The target is an acyltransferase from Planctomycetales.

Target sequence: MRELLKRTARAIAMVLVFPSVLSFRLRARIIGADRALQGSSQFWSLFPGISGAYLRTGFYRQVLAECHPTVWIEFGVLFSSVKAELGENVYIGPRCHLGWVRIEKDVLIAPAVQIPSGPHTHGTSDPDKPYRKQAGSPKQVTIHVGAWLGANAVVMGDVGERAIVGAGAIVVAEVESRALVAGVRARCLRQYGDGKKK

Starting minibinder sequence: GREELDREAKRLIRQARALLRIEKNPNIRDQLEGMIEMLEDARATLQAGGGEDSMEEYEEIVRVIADATFFLKWEALR

Structure prediction before any mutation:
């Protein structure tokens, strides 16, 4: 019964957001997909509550490179890349800003997390051009199965399976599987779950 | 104060253990176990009292409690 209701709500959401999907596709052809996504993302971020979450997933399922139907996206979340990939049972907390990201199954993302398109988002190789006119070297950031990103973290490197990024951490390098990292230029405080469960 | 943080950590540990009894997804179970370990470490730090890095330790404990609170709210709603 509950699963049928969820499937019905997801189907209804897909239909309700379809005019916005068409608008996005037309604008994407004129101004580019990522720029068109910016406006659509801001619009859908404003819908509160459970219905807002279903509508956002309904929209992103039709616009992003991958977005599983079970993804839950809270109020105020913004996406900057149509190449984003969102896996099964992913939760994205309020006010997160996500770039070119691959988020695998069962990942939890707390509020106000920022995942830019990798560490090199703007080019600096030509000092005679403004930053915004220089080509960047964007890199996909992958958050692996079961990882947990704490509130207000900034993540610019891959996060391994079941790793935990502490609240407010700034991650610039890869985080090993099952590691707990914290602090500016986050460092591993300990490795847990190495077959020794209590 | 320290006493209030210890009480909150205890409450969160109880909630996490209650959820752990019924959770079958191995990824979620590992997340709950990791949370319990972090909260237990925070309680041990609170009970040991202050040191040279008392303010930094206090801030980290508050962050652990805040993250655990958010995570458990989501698990209850799922």
């Amino acid at each position: 019964m509950r699963e049928l209701l969820k499937r019905t709500a997801r189907a209804i959401a897909m239909v309700l957001v379809f005019p916005s999907v068409l608008s996005f596709r037309l604008r994407a052809r004129i101004i580019g997909a990522d720029r068109a996504l910016q406006g659509s993302s801001q619009f859908w971020s404003l819908f509160p509550g459970i219905s807002g979450a279903y509508l956002r997933t309904g929209f992103y399922r039709q616009v992003l490179a991958e977005c599983h139907p079970t993804v839950w996206i809270e109020f105020g979340v913004l996406f900057s890349s149509v190449k984003a990939e969102l896996g099964e049972n992913v939760y994205i907390g309020p006010r997160c800003h996500l770039g070119w990201v691959r988020i695998e199954k069962d990942v939890l993302i707390a509020p106000a997390v920022q995942i830019p398109s990798g560490p090199h988002t703007h080019g600096t190789s030509d000092p005679d051009k403004p930053y915004r006119k220089q080509a960047g070297s964007p890199k996909q950031v992958t958050i692996h199965v079961g990882a947990w990103l704490g509130a207000n973290a900034v993540v610019m490197g891959d996060v391994g399976e079941r790793a935990i990024v502490g609240a407010g951490a700034i991650v610039v390098a890869e985080v090993e599987s099952r590691a707990l990292v914290a602090g500016v230029r986050a460092r591993c405080l300990r490795q847990y779950g190495d077959g020794k469960k209590k | 104060g320290r006493e209030e943080l210890d009480r909150e950590a205890k409450r969160l540990i109880r909630q996490a253990r209650a959820l752990l009894r019924i959770e079958k997804n191995p990824n979620i179970r590992d997340q709950l176990e990791g949370m319990i370990e972090m909260l237990e470490d925070a309680r041990a730090t609170l009970q040991a009292g202050g040191g040279e890095d008392s303010m930094e330790e206090y801030e980290e404990i508050v962050r652990v409690i805040a993250d655990a609170t958010f995570f458990l709210k989501w698990e209850a709603l799922r």

All structures and binding outcomes here are computed predictions, not laboratory measurements.

The first round swaps Glu33 to His in the binder's second helix, where the glutamate has no steady contact with the target. With this swap, the predicted affinity stays about where it was. The histidine finds no partner either, and although the binder's Glu56 gains a salt bridge to target Arg185, its Asp41 loses one to target Arg190. The starting design remains the current lead.

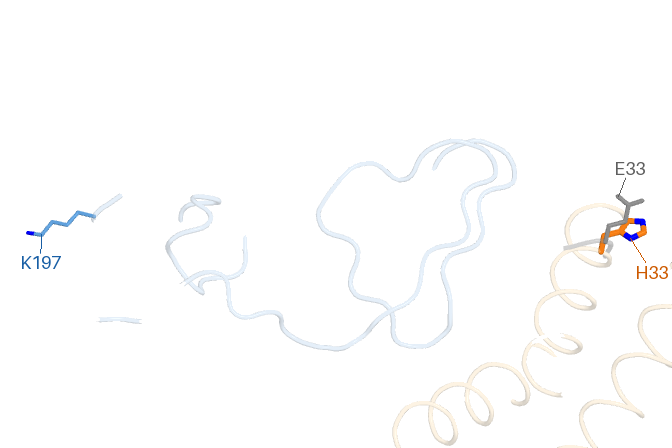
Glu33 to His near target Lys197, with the old side chain gray, the new one orange and target residues blue. Here and below, any dashes link polar atoms that lie close in one sampled model; the discussion ignores those that don't recur across predictions.

The next round pairs Arg63 to Asn, in the binder's third helix, with Arg78 to Tyr at its tail. The arginines rest against target Ala167 and Asn89, respectively. Together, the swaps seem to diminish predicted affinity. The variant has no reliable placement on the target, and neither swap can be blamed alone. Both are dropped.

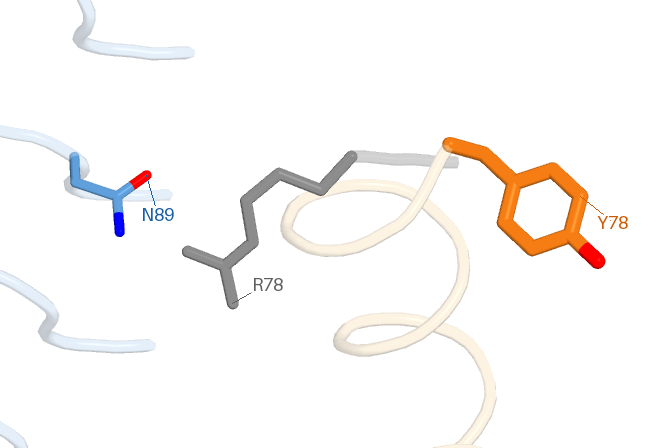
Arg78 to Tyr beside target Asn89, with the variant laid onto the earlier design's pose.

Asp67 to Leu changes a third-helix residue that lies against target Trp148 and hydrogen-bonds to the backbone of target Ala151. According to the structural model, the swap decreases binding. The pose becomes uncertain, but leucine's side chain cannot form a hydrogen bond, which is a likely reason for the loss. Asp67 stays.

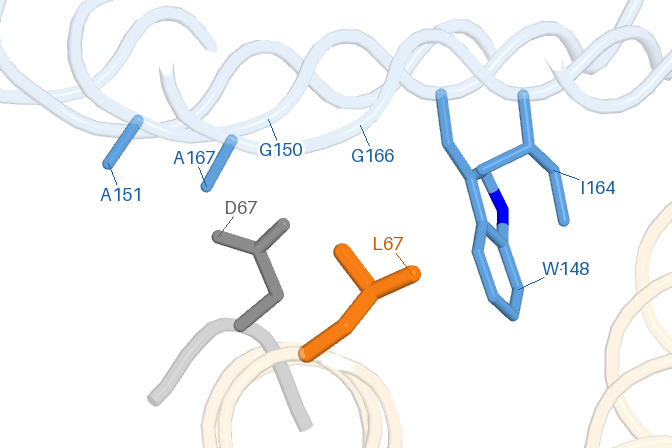
Asp67 to Leu among target Trp148, Gly150, Ala151 and Ala167.

Glu33 to Lys reverses the charge at a binder position with no regular target partner. No real effect on affinity is expected. The lysine also stays unengaged, and the binder's Arg78 slips off target Asn89. With histidine and lysine both tolerated, position 33 appears to matter little, and the current lead is unchanged.

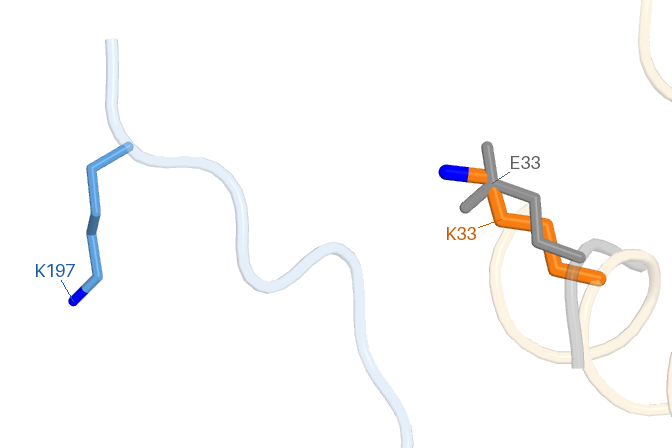
Glu33 to Lys near target Lys197.

Trp74 to Ile removes a large ring from the binder's third helix, where it sits against target Trp72, Tyr91 and Leu108. According to the prediction, the binder is no better or worse at holding the target. Its placement is now doubtful, however, so this is weak evidence that the ring is dispensable. The tryptophan is retained.

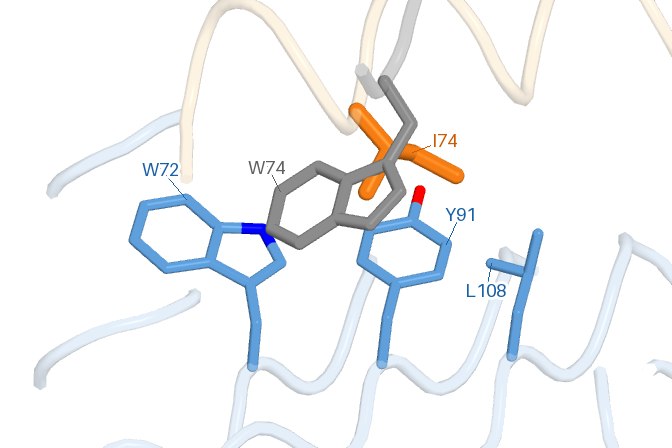
Trp74 to Ile beside target Trp72, Tyr91 and Leu108.

Glu60 to Asn neutralizes a third-helix residue that makes no lasting target contact. Modelled affinity holds roughly level. The asparagine likewise stays free, which probably explains the indifference, though the binder's Trp74 loses touch with target Leu108. The swap is not carried forward.

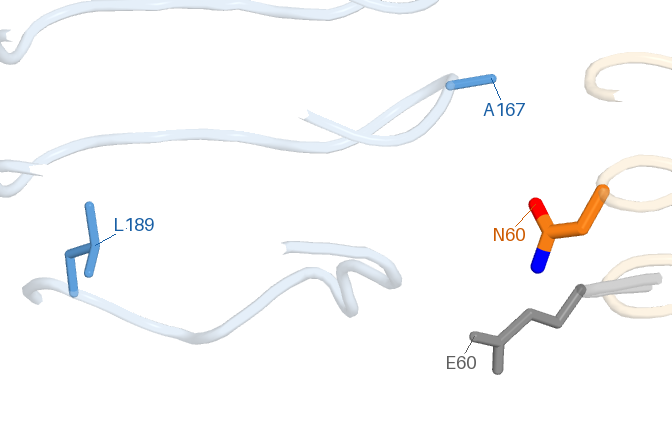
Glu60 to Asn near target Ala167 and Leu189.

Asp30 to Leu alters a second-helix residue that leans on target Arg162 and forms salt bridges with it and with target Arg178. The swap seems to leave predicted affinity intact. Leucine cannot make those bridges, so they may be worth less than they look, although the model is unsure how this variant sits. The current lead stands.

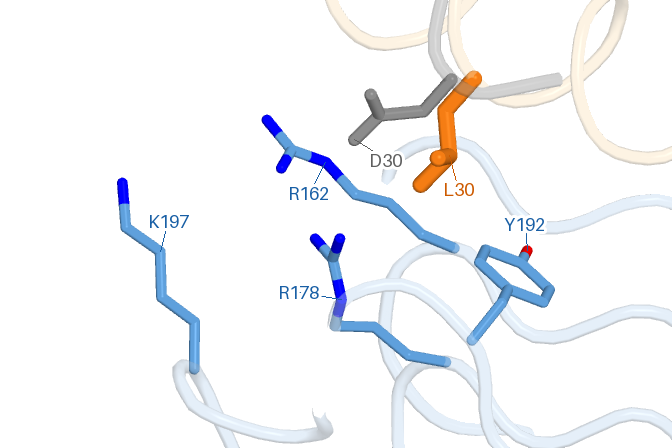
Asp30 to Leu near target Arg162 and Arg178.

Asp30 to Ser puts a small, neutral side chain in place of the same partner of target Arg162 and Arg178. According to the structural model, this increases binding. Serine still touches Arg162 but forms no salt bridges, and the binder's Arg78 leaves target Asn89. The contacts alone do not explain the gain; perhaps a small polar group fits beside the arginine more easily than aspartate or leucine. The Ser30 variant becomes the current lead.

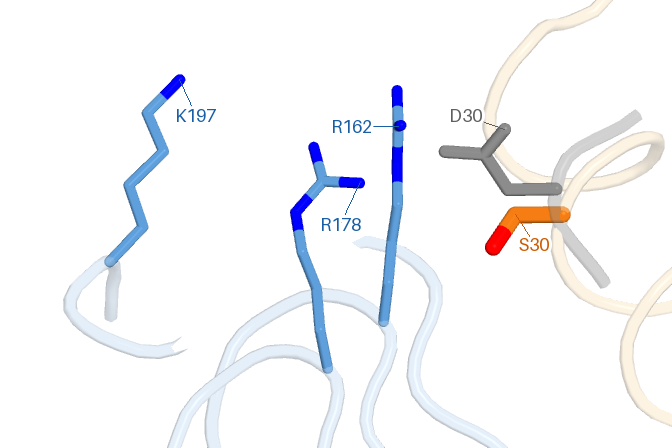
Asp30 to Ser near target Arg162 and Arg178.

Asn25 to Arg and Phe71 to Gln share a round. The binder's Asn25, in a loop, hydrogen-bonds to target Asp106, while its Phe71, in the third helix, presses on target Leu108 and Trp148. The expected effect on affinity is detrimental. No dependable pose emerges. Losing a short polar link or a hydrophobic ring could each be costly, but this round cannot separate them, and neither swap is kept.

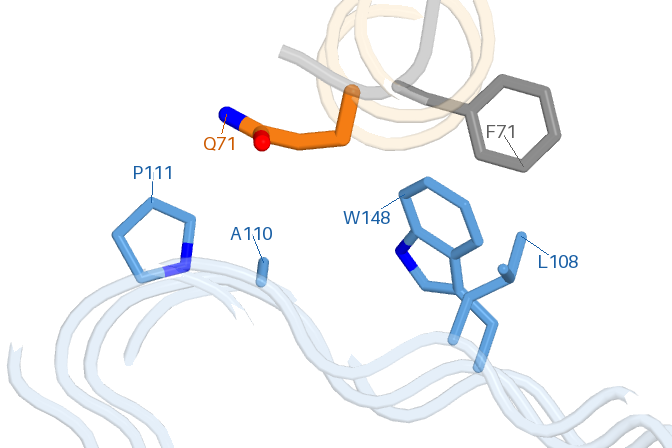
Phe71 to Gln among target Leu108, Ala110, Pro111 and Trp148.

Phe70 to Arg replaces a third-helix ring that, in the current lead, touches only target Pro111. The prediction is that this makes the binder better at holding the target. Arginine keeps that contact and also reaches target Tyr91 and Pro94. Its long, flexible chain can plausibly lie along these rings while leaving its charged tip near water. Arg70 joins the current lead.

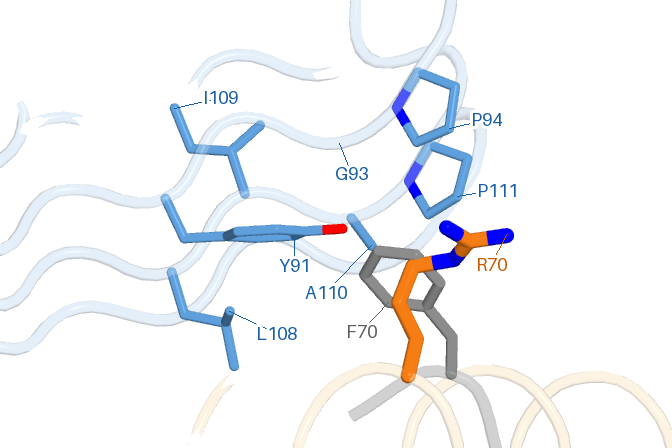
Phe70 to Arg beside target Tyr91, Pro94 and Pro111.

Another round combines Met38 to Leu, in the binder's second helix, with Arg63 to Asp. The methionine contacts target Trp148, and the arginine contacts target Ala167. With the pair, computed affinity rises. Leu38 now meets target Leu180 as well as Trp148, Asp63 meets target Ala151 as well as Ala167, and the binder's Glu37 gains a hydrogen bond to target Tyr192. Branched leucine may fill the hydrophobic patch more snugly, and aspartate may suit this arginine-rich target, but the credit cannot be divided. Both swaps enter the current lead.

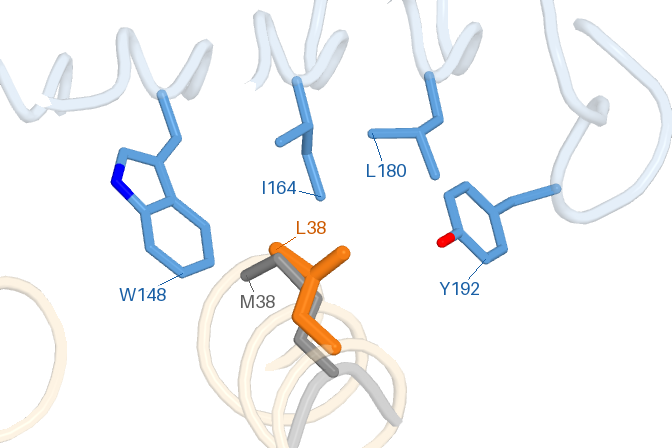
Met38 to Leu among target Trp148, Ile164, Leu180 and Tyr192.

Glu75 to His changes a residue late in the binder's third helix that has no stable target contact. The swap seems to enhance predicted affinity. Histidine settles against target Leu108, and the binder's Arg70 adds a hydrogen bond to target Tyr91, while its Asp63 lets go of target Ala151. A largely neutral ring is probably a better neighbor for leucine than a carboxylate is. His75 is carried forward in the current lead.

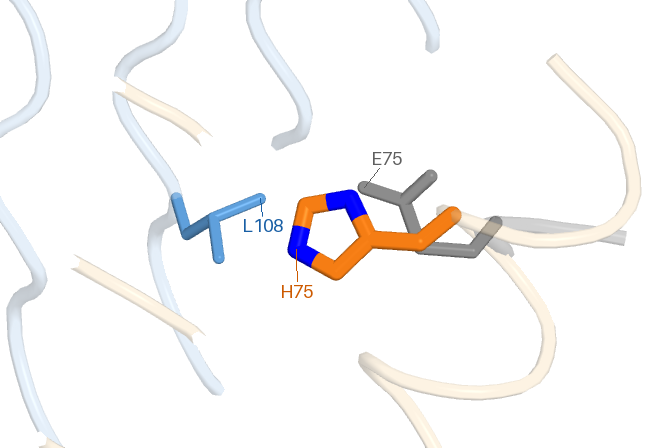
Glu75 to His beside target Leu108.

Gly51 to Val adds bulk to a binder loop at a position that does not engage the target. According to the structural model, binding is essentially unaffected. Valine is out of reach too, and the loop apparently tolerates it. The current lead keeps its glycine.

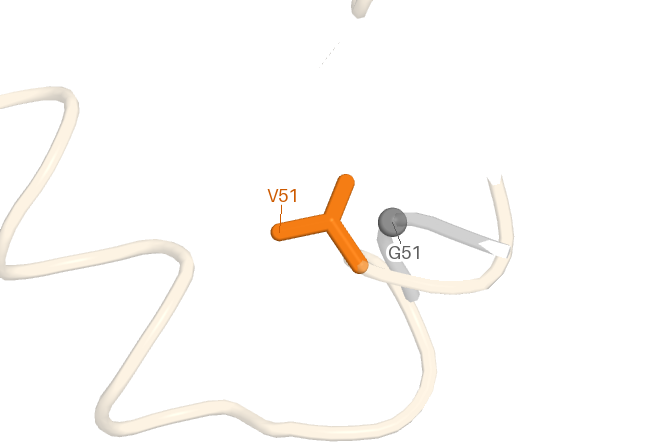
Gly51 to Val, with no target residue close enough to be drawn.

Gln31 to Glu changes a second-helix residue that hydrogen-bonds to the backbone of target Asp106 and Gly146 and lies against target Leu108. The expected effect on affinity is severely detrimental. The model can no longer place the binder with confidence. Glutamine's amide can donate hydrogen bonds to backbone carbonyls, whereas charged glutamate cannot, and it would also bring negative charge close to Asp106. That mismatch is the likely cause, and Gln31 stays.

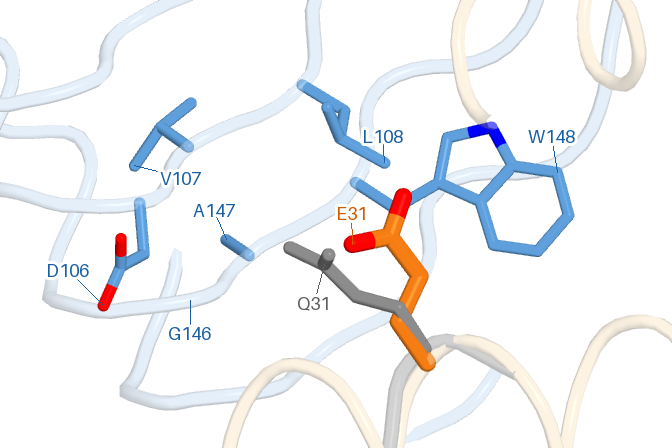
Gln31 to Glu near target Asp106, Leu108 and Gly146, with the variant laid onto the earlier design's pose.

Asp67 to Asn keeps the shape but removes the charge of a binder residue that now rests on target Ala151 and hydrogen-bonds to its backbone. According to the prediction, the binder is worse at holding the target. Asparagine only grazes target Ala110, Pro111 and Ala151. The binder's tail gains backbone hydrogen bonds to target Arg2 and Lys6, but its Leu38 leaves target Leu180, its His75 leaves target Leu108, and its Arg70 loses the hydrogen bond to target Tyr91. A carboxylate is probably the stronger acceptor for the backbone NH of Ala151, and so steadies the wider interface. The swap is discarded.

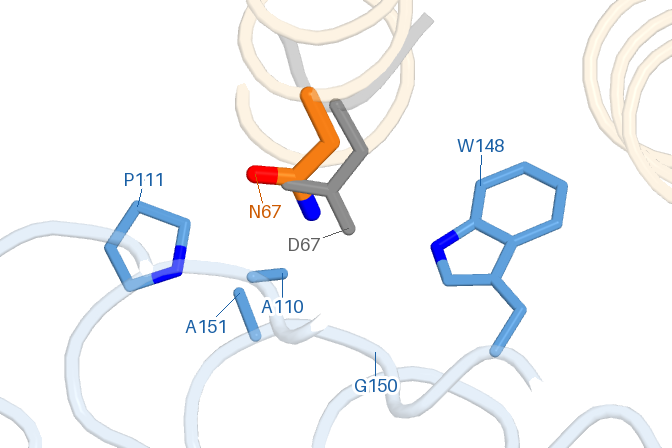
Asp67 to Asn near target Ala110, Pro111 and Ala151.

Asp67 to Gln offers a longer amide in place of the same link to target Ala151. With this swap, predicted affinity falls sharply. Glutamine merely brushes target Trp148, Gly150, Ala151 and Ala167. The binder's Arg70 and Phe71 stop packing against target Tyr91, and Phe71 also loses target Ile109. Taken with leucine and asparagine, this suggests that the site needs both aspartate's charge and its short reach. The current lead keeps Asp67.

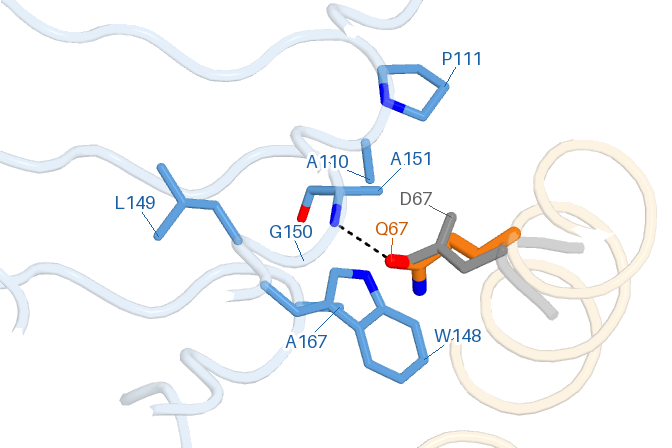
Asp67 to Gln near target Trp148, Gly150, Ala151 and Ala167.

The best design overall carries Asp30 to Ser, Met38 to Leu, Arg63 to Asp, Phe70 to Arg and Glu75 to His. It is predicted to bind far better than the starting design, with a confidently modelled interface.

Final sequence: GREELDREAKRLIRQARALLRIEKNPNIRSQLEGMIELLEDARATLQAGGGEDSMEEYEEIVDVIADATRFLKWHALR

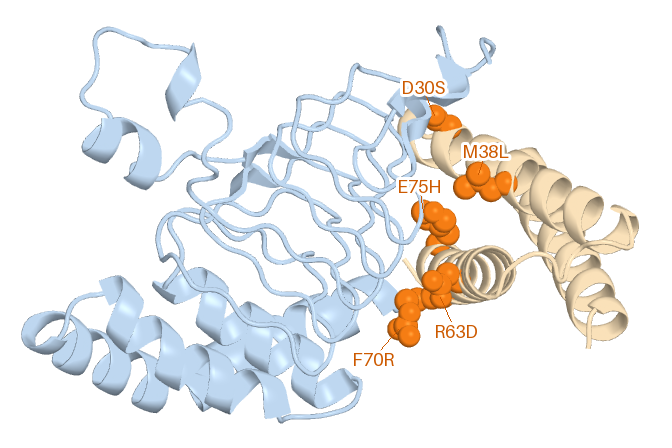
The whole final complex, with the target pale blue, the binder pale orange and side chains that differ from the start as orange spheres.

The predictions favor a binder that grips the target's backbone with precisely matched polar groups: Gln31 for target Asp106 and Gly146, and Asp67 for target Ala151. The binder's Asn25 and Asn27 add hydrogen bonds to target Asp106, though neither is tested alone.

Between the polar anchors, the modelled interface relies on hydrophobic cover for target Leu108 and Trp148, supplied by the binder's Met35, Leu38, Phe71 and His75. At the edges, the predictions favor a small, neutral Ser30 beside target Arg162 and a long Arg70 along target Tyr91, Pro94 and Pro111. The binder's Leu38 and Asp63 are supported only as a pair, and the need for its Trp74 is unsettled.

In the binder, the predictions argue against an acid at position 31 and against leucine or either amide at position 67, and they advise caution in replacing Asn25 and Phe71 together. The swaps tried at binder positions 33, 51 and 60, which make no steady target contact, offer no predicted gain.